A phenylalanine flanked by lysine and arginines stood out on one helix of the target, a bacterial Roadblock/LAMTOR2 domain-containing protein.

Target sequence: MSFREILEGFHAKDPAVRGGALAGADGLAVAEWSAVPEAQDLGALCAEMAQFFKESGRIARENGLGECSEVFLAGDRGQIYFRRVTGDYFLLLVADPGAVPGKCRFLLRRGAFRAREML

The starting design was a 72-residue minibinder with three helices: MDEKLLKEAFIIESQHYPILDKILRENGIDPDGLPSKEAYEKVEKLYEKYGDDHIKVKALYIIYKEDYEDEQ

Every structure and every effect on binding described here was a computational call, not a measurement. Each mutant was made from the best design so far and compared with it, and all edits were in the binder.

## Mutant 1: D32K

D32K reversed a charge in the loop after helix 1. The starting design could not be placed reliably on the target, so none of its residues had known contacts. The predicted effect of D32K was weaker binding. The mutant had no dependable pose either, leaving the decline unexplained.

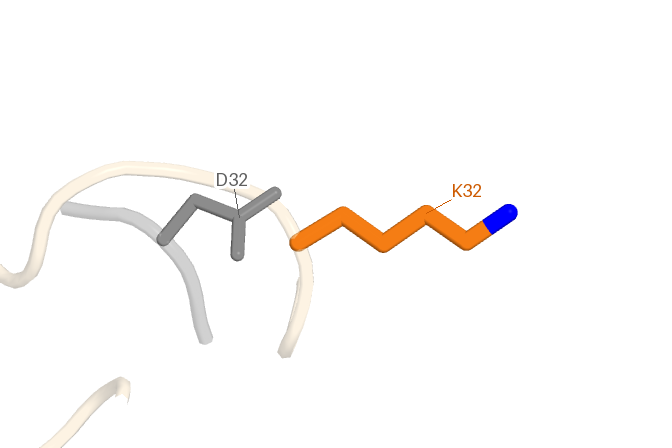
D32K is overlaid with the old side chain gray and the new one orange; target residues, blue in close-ups, are too distant to be drawn. Only one of the repeated predictions is pictured each time, with dashes for its possible hydrogen bonds; the discussion ignores those that don't recur across predictions.

## Mutant 2: E13T+S14R+P31W+D32E

E13T and S14R made helix 1 more positive, while P31W and D32E enlarged two loop residues, all without known partners. Predicted affinity declined from that of the starting design. The binder's placement stayed uncertain, and no single edit could be blamed.

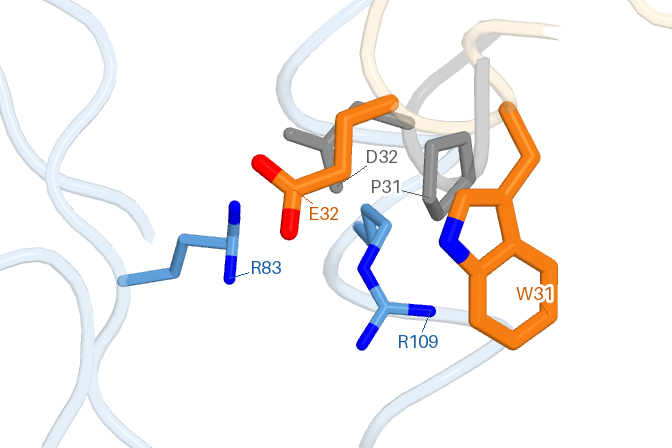
D32E and P31W are shown with target R83 and R109.

## Mutant 3: I11V+E13R+D21N+L34G

These edits shortened an isoleucine and replaced two acids in helix 1, and put a flexible glycine in the loop. The mutant's affinity was estimated to be lower than that of the starting design. Added positive charge may have suited the arginine-rich helix poorly, but no reliable pose supported that inference.

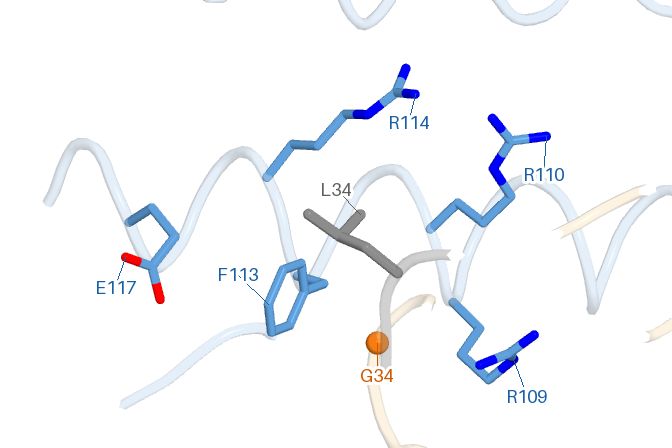
L34G is shown with target R109, R110, F113, R114 and E117.

## Mutant 4: I63K

I63K put a positive charge in place of a hydrophobic side chain in helix 3. Set against the starting design, the mutant was predicted to bind more weakly. Neither design docked convincingly, so contacts offered no explanation.

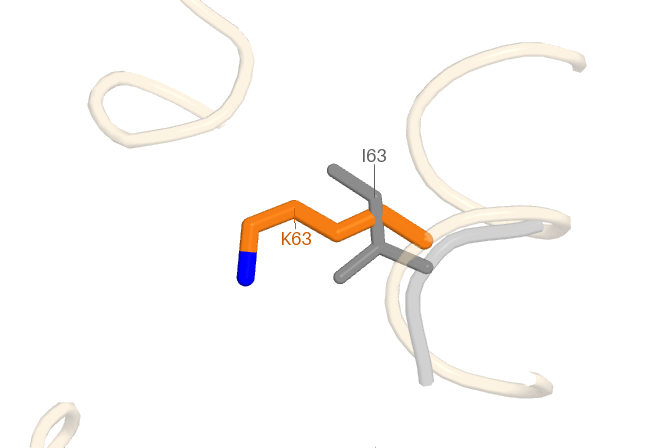
I63K is shown in overlay, with no target residue near enough to draw.

## Mutant 5: Y17M

Y17M exchanged an aromatic ring in helix 1 for a flexible, nonpolar chain. Its expected effect was binding that was neither stronger nor weaker. The pose remained unresolved, and Y17 was kept.

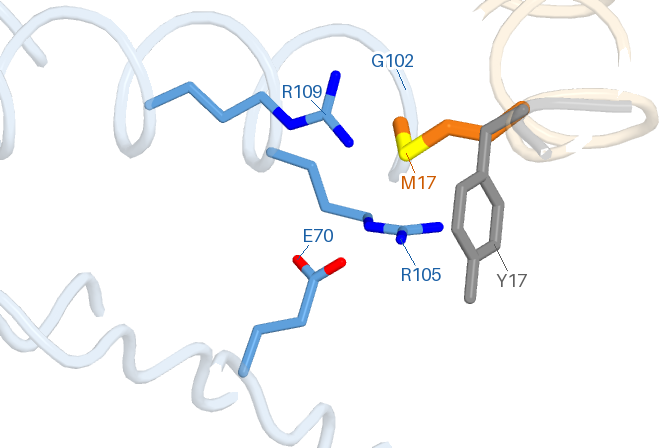
Y17M is shown with target E70, G102, R105 and R109.

## Mutant 6: I63H

I63H replaced the helix 3 isoleucine with a polar ring. The computed affinity marked a decline from the starting design. No trustworthy pose emerged, but the results for lysine and histidine together suggested that this position preferred a nonpolar side chain.

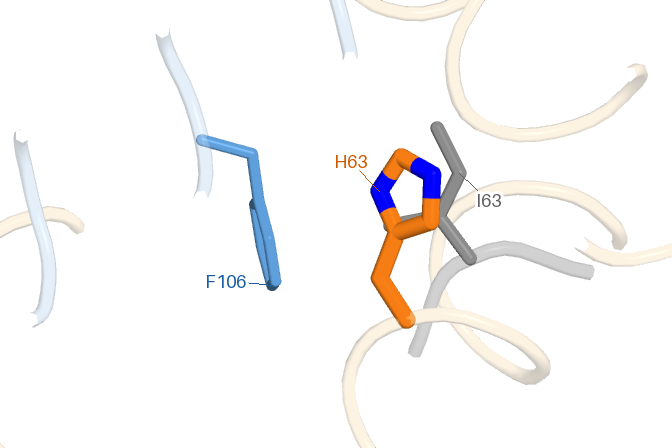
I63H is shown with target F106.

## Mutant 7: F10N

F10N swapped a large aromatic residue in helix 1 for a small amide. Affinity was estimated to fall below that of the starting design. A useful hydrophobic surface may have been lost, although neither pose was certain enough to show it.

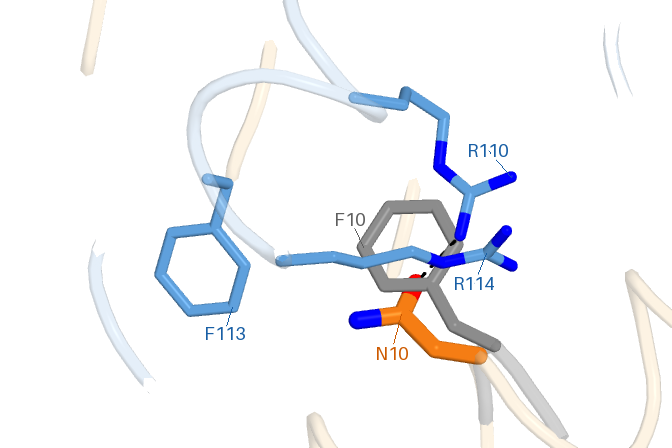
F10N is shown in overlay with target R110, F113 and R114.

## Mutant 8: E13L

E13L replaced a helix 1 glutamate, whose contacts were unknown, with a hydrophobic residue. Compared with the starting design, the mutant was predicted to bind more tightly, and it became the best design so far.

The binder now had a credible pose, with its L13 resting against target G102. Glycine has no side chain and leaves the helix backbone exposed, so leucine could plausibly cover that spot without the cost of burying a charge. Threonine and arginine had appeared here only alongside other edits, but their results were consistent with this reading.

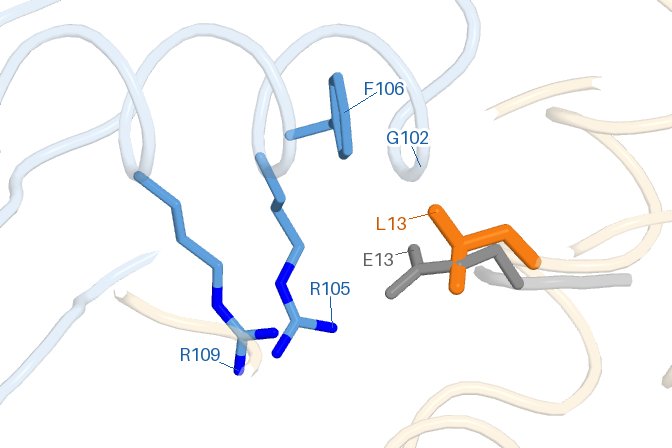
E13L is shown with target G102, R105, F106 and R109.

## Mutant 9: L34M

L34M put an unbranched side chain in place of a loop leucine that lay against target F113. The predicted effect was stronger binding, and the edit was carried forward.

In place of that contact, the backbone of M34 hydrogen-bonded to target R110. Binder D32 gained packing against target R109 and a backbone hydrogen bond to target R116, while binder Y17 lost contact with R109. Because the new bonds used the binder's backbone, methionine probably helped indirectly, by letting the loop settle differently.

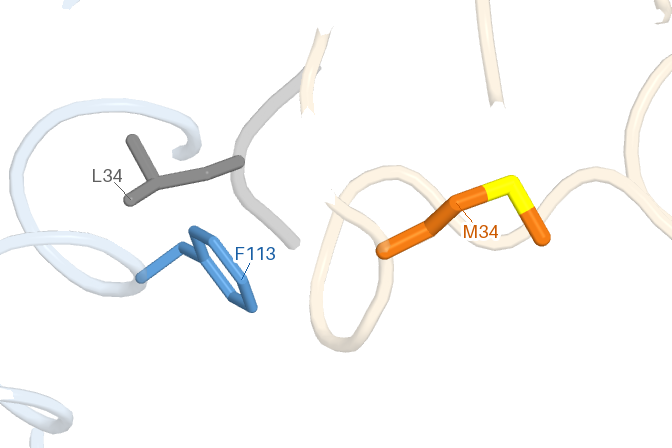
L34M is shown in overlay with target F113.

## Mutant 10: Q15I+I19A+A39L+E44K

Q15I and I19A lay in helix 1, and A39L and E44K in helix 2. None of the old residues touched the target consistently. Predicted affinity improved over the best design so far, and all four edits were kept.

Of the new residues, only L39 reached the target, grazing its R110, and binder S36 gained a hydrogen bond to that arginine. The helices may have shifted to bring helix 2 closer, but no edit could be credited alone.

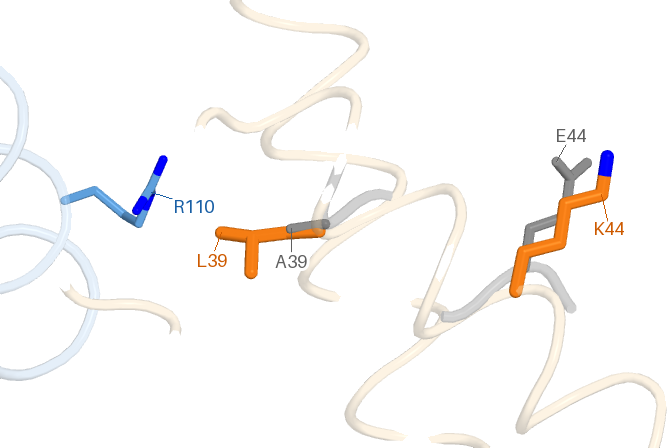
A39L and E44K are shown with target R110.

## Mutant 11: M34Q

M34Q placed a polar side chain of similar length at the loop position whose backbone bonded to target R110. The mutant's affinity was estimated to be far lower than that of the best design so far. The binder no longer had a well-defined place on the target. Glutamine offers the same backbone groups, so methionine's nonpolar side chain had probably helped hold the loop in shape.

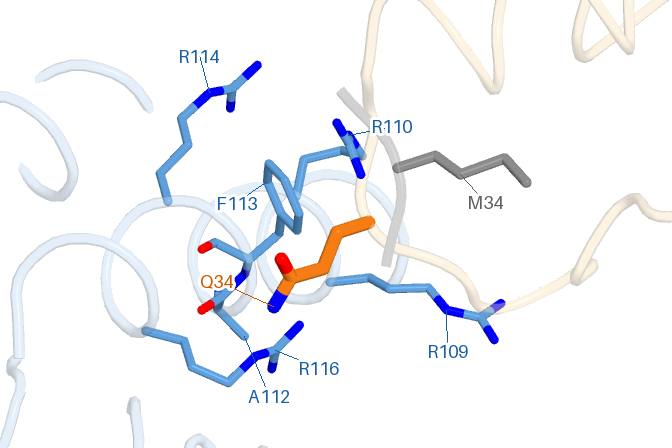
M34Q is laid onto the earlier pose beside target R109, R110, F113, R114 and R116.

## Mutant 12: S14F

S14F replaced a small helix 1 residue that hydrogen-bonded to the backbone of target G102. Against the best design so far, the mutant was predicted to bind far more weakly.

The hydrogen bond disappeared, and F14 pressed against target F72, P101, G102 and R105. Binder L13 moved from target G102 to F106, while binder K7 and F10 picked up target V100 and G102, respectively. The bulky ring seemed to have displaced helix 1 from a close fit, a reminder that added contacts need not make a better interface.

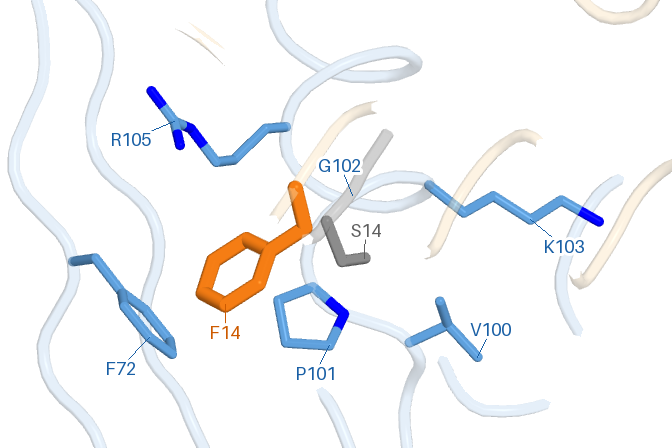
S14F is shown with target F72, P101, G102 and R105.

## Mutant 13: L39Y

L39Y enlarged the helix 2 leucine that brushed target R110. The computed effect was much weaker binding. The complex could no longer be modelled with confidence. Losing so light a contact hardly explained this; perhaps the rigid ring disturbed the binder's own packing near the loop.

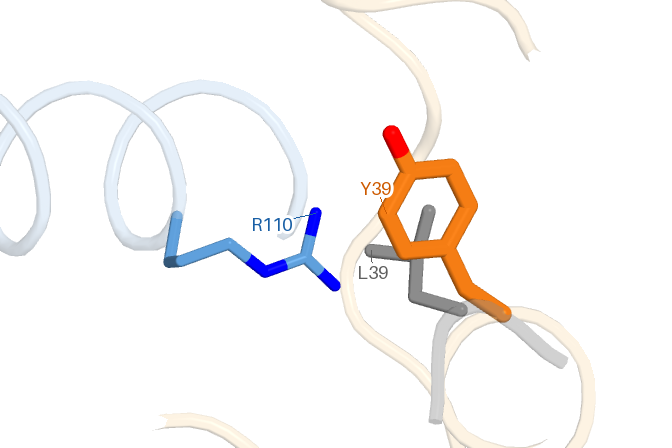
L39Y is laid onto the earlier pose beside target R110.

## Mutant 14: P35S

P35S removed a loop proline that leaned on target F113. The computed affinity marked an improvement over the best design so far, and the edit was retained.

S35 only skimmed target R110 and F113, but its neighbour S36 gained a hydrogen bond to target R114, and binder D70 came against target K13. Releasing proline's constraint on the backbone may have let the start of helix 2 meet the arginines more favorably.

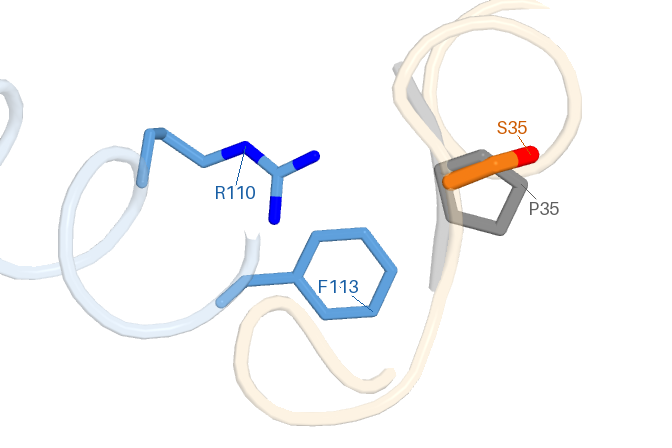
P35S is shown with target R110 and F113.

## Mutant 15: S36Q

S36Q lengthened the helix 2 residue that hydrogen-bonded to target R110 and R114. Affinity was estimated to be lower than that of the best design so far.

Q36 made only glancing contact with those arginines. Binder Y17 regained target R109 and binder D70 formed a salt bridge with target K13, but binder D32 stopped packing against R109, and binder R25 brought its own positive charge near that arginine. Glutamine was probably too long to reproduce serine's bonding geometry.

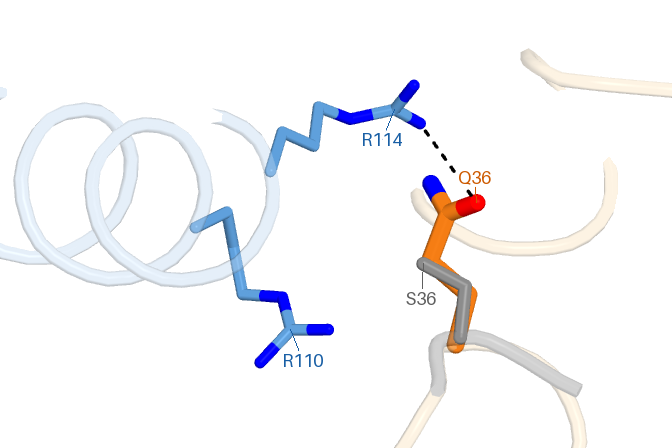
S36Q is shown with target R110 and R114.

## Mutant 16: Y50F

Y50F removed the hydroxyl from a helix 2 tyrosine with no lasting target contact. The mutant and the best design so far were predicted to bind about equally well. F50 also stayed clear of the target, which probably explained the indifference, and Y50 remained.

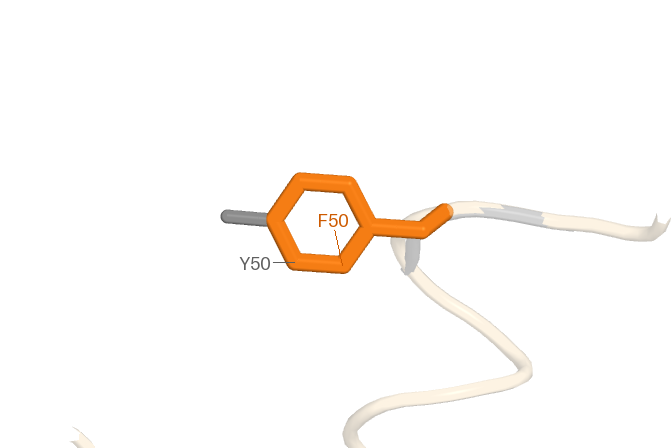
Y50F is shown with no target residue within drawing range.

## Mutant 17: P31Q+M34V+D67E+D70W

In the loop, P31 lay against target R109, and both P31 and M34 bonded through their backbones to target R110. In helix 3, D67 touched target F106 and formed salt bridges with target R110 and R114, while D70 touched target K13. The predicted effect of the four edits was weaker binding.

Those contacts survived, with E67 adding packing against target R110 and W70 reaching target F106 and L107. However, binder S36 lost its hydrogen bonds to target R110 and R114. As with S36Q, that loss may have driven the decline, though the responsible edit could not be identified.

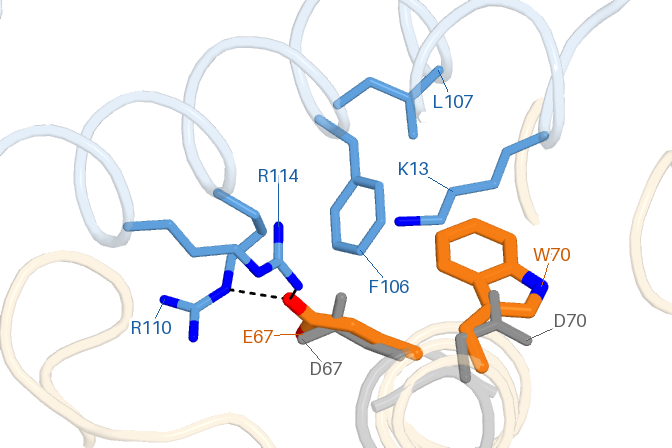
D67E and D70W are shown with target K13, F106, L107, R110 and R114.

## Mutant 18: F10Y+M34F+L39V+I63V

Before these edits, binder F10 lay against target K103 and F106, and binder I63 also met F106. Binder M34 bonded to target R110, against which binder L39 now rested. Predicted affinity declined from that of the best design so far.

Y10, F34 and V63 preserved their predecessors' contacts, but the shorter V39 lost touch with the target. Binder L13 and S35 gained packing against target F106 and F113, respectively. At target R109, binder D32 again lost its packing and binder R25 drew close. Poorer packing around the arginines and charge repulsion were plausible causes, but neither could be tied to one edit.

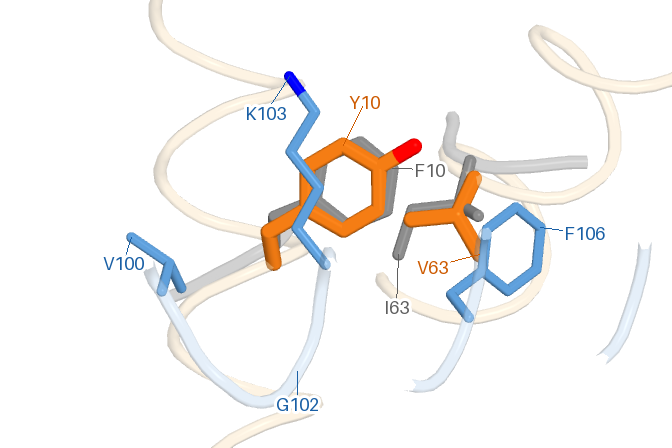
F10Y and I63V are shown with target V100, G102, K103 and F106.

## The design and its interface

The best design overall was mutant 14, carrying E13L+Q15I+I19A+L34M+P35S+A39L+E44K. It was predicted to bind far better than the start, with a confidently modelled interface.

Final sequence: MDEKLLKEAFIILSIHYPALDKILRENGIDPDGMSSKELYEKVKKLYEKYGDDHIKVKALYIIYKEDYEDEQ

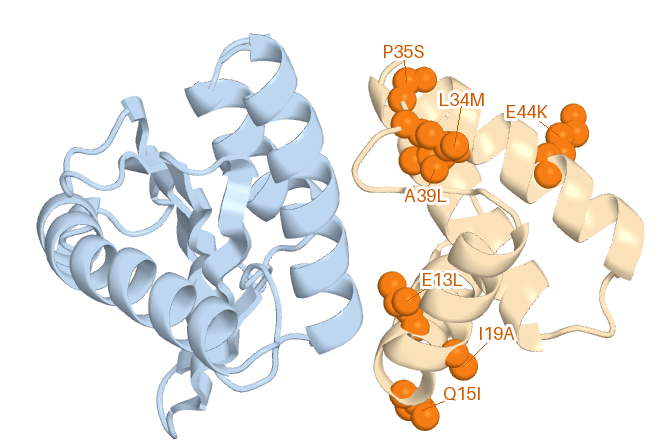
The whole final complex is shown with the target pale blue, the binder pale orange and side chains that differ from the start as orange spheres.

The predictions favored a close, largely nonpolar fit around target G102 and F106. Binder L13 covered the glycine and the small S14 bonded to its backbone, while binder F10, I63 and Y64 gathered around the phenylalanine. Binder Y17 lay against target R105.

Around the other arginines, the favored design supplied acids and hydrogen-bond acceptors. Binder D21 paired with target R109, binder D32 with target R83 and R109, binder D67 with target R110 and R114, and binder E71 with target R114, although among these acids only D32 was edited alone. The backbone of binder P31, D32 and M34 added hydrogen bonds. In and just after this loop, the predictions favored methionine at 34, serine over proline at 35, a short hydrogen-bonding serine at 36 and leucine at 39.

The predictions disfavored polar replacements at binder positions 10 and 63, a positive charge at 32 and a longer side chain at 36. Above all, they argued against a bulky ring at 14 or 39 and a polar glutamine at 34.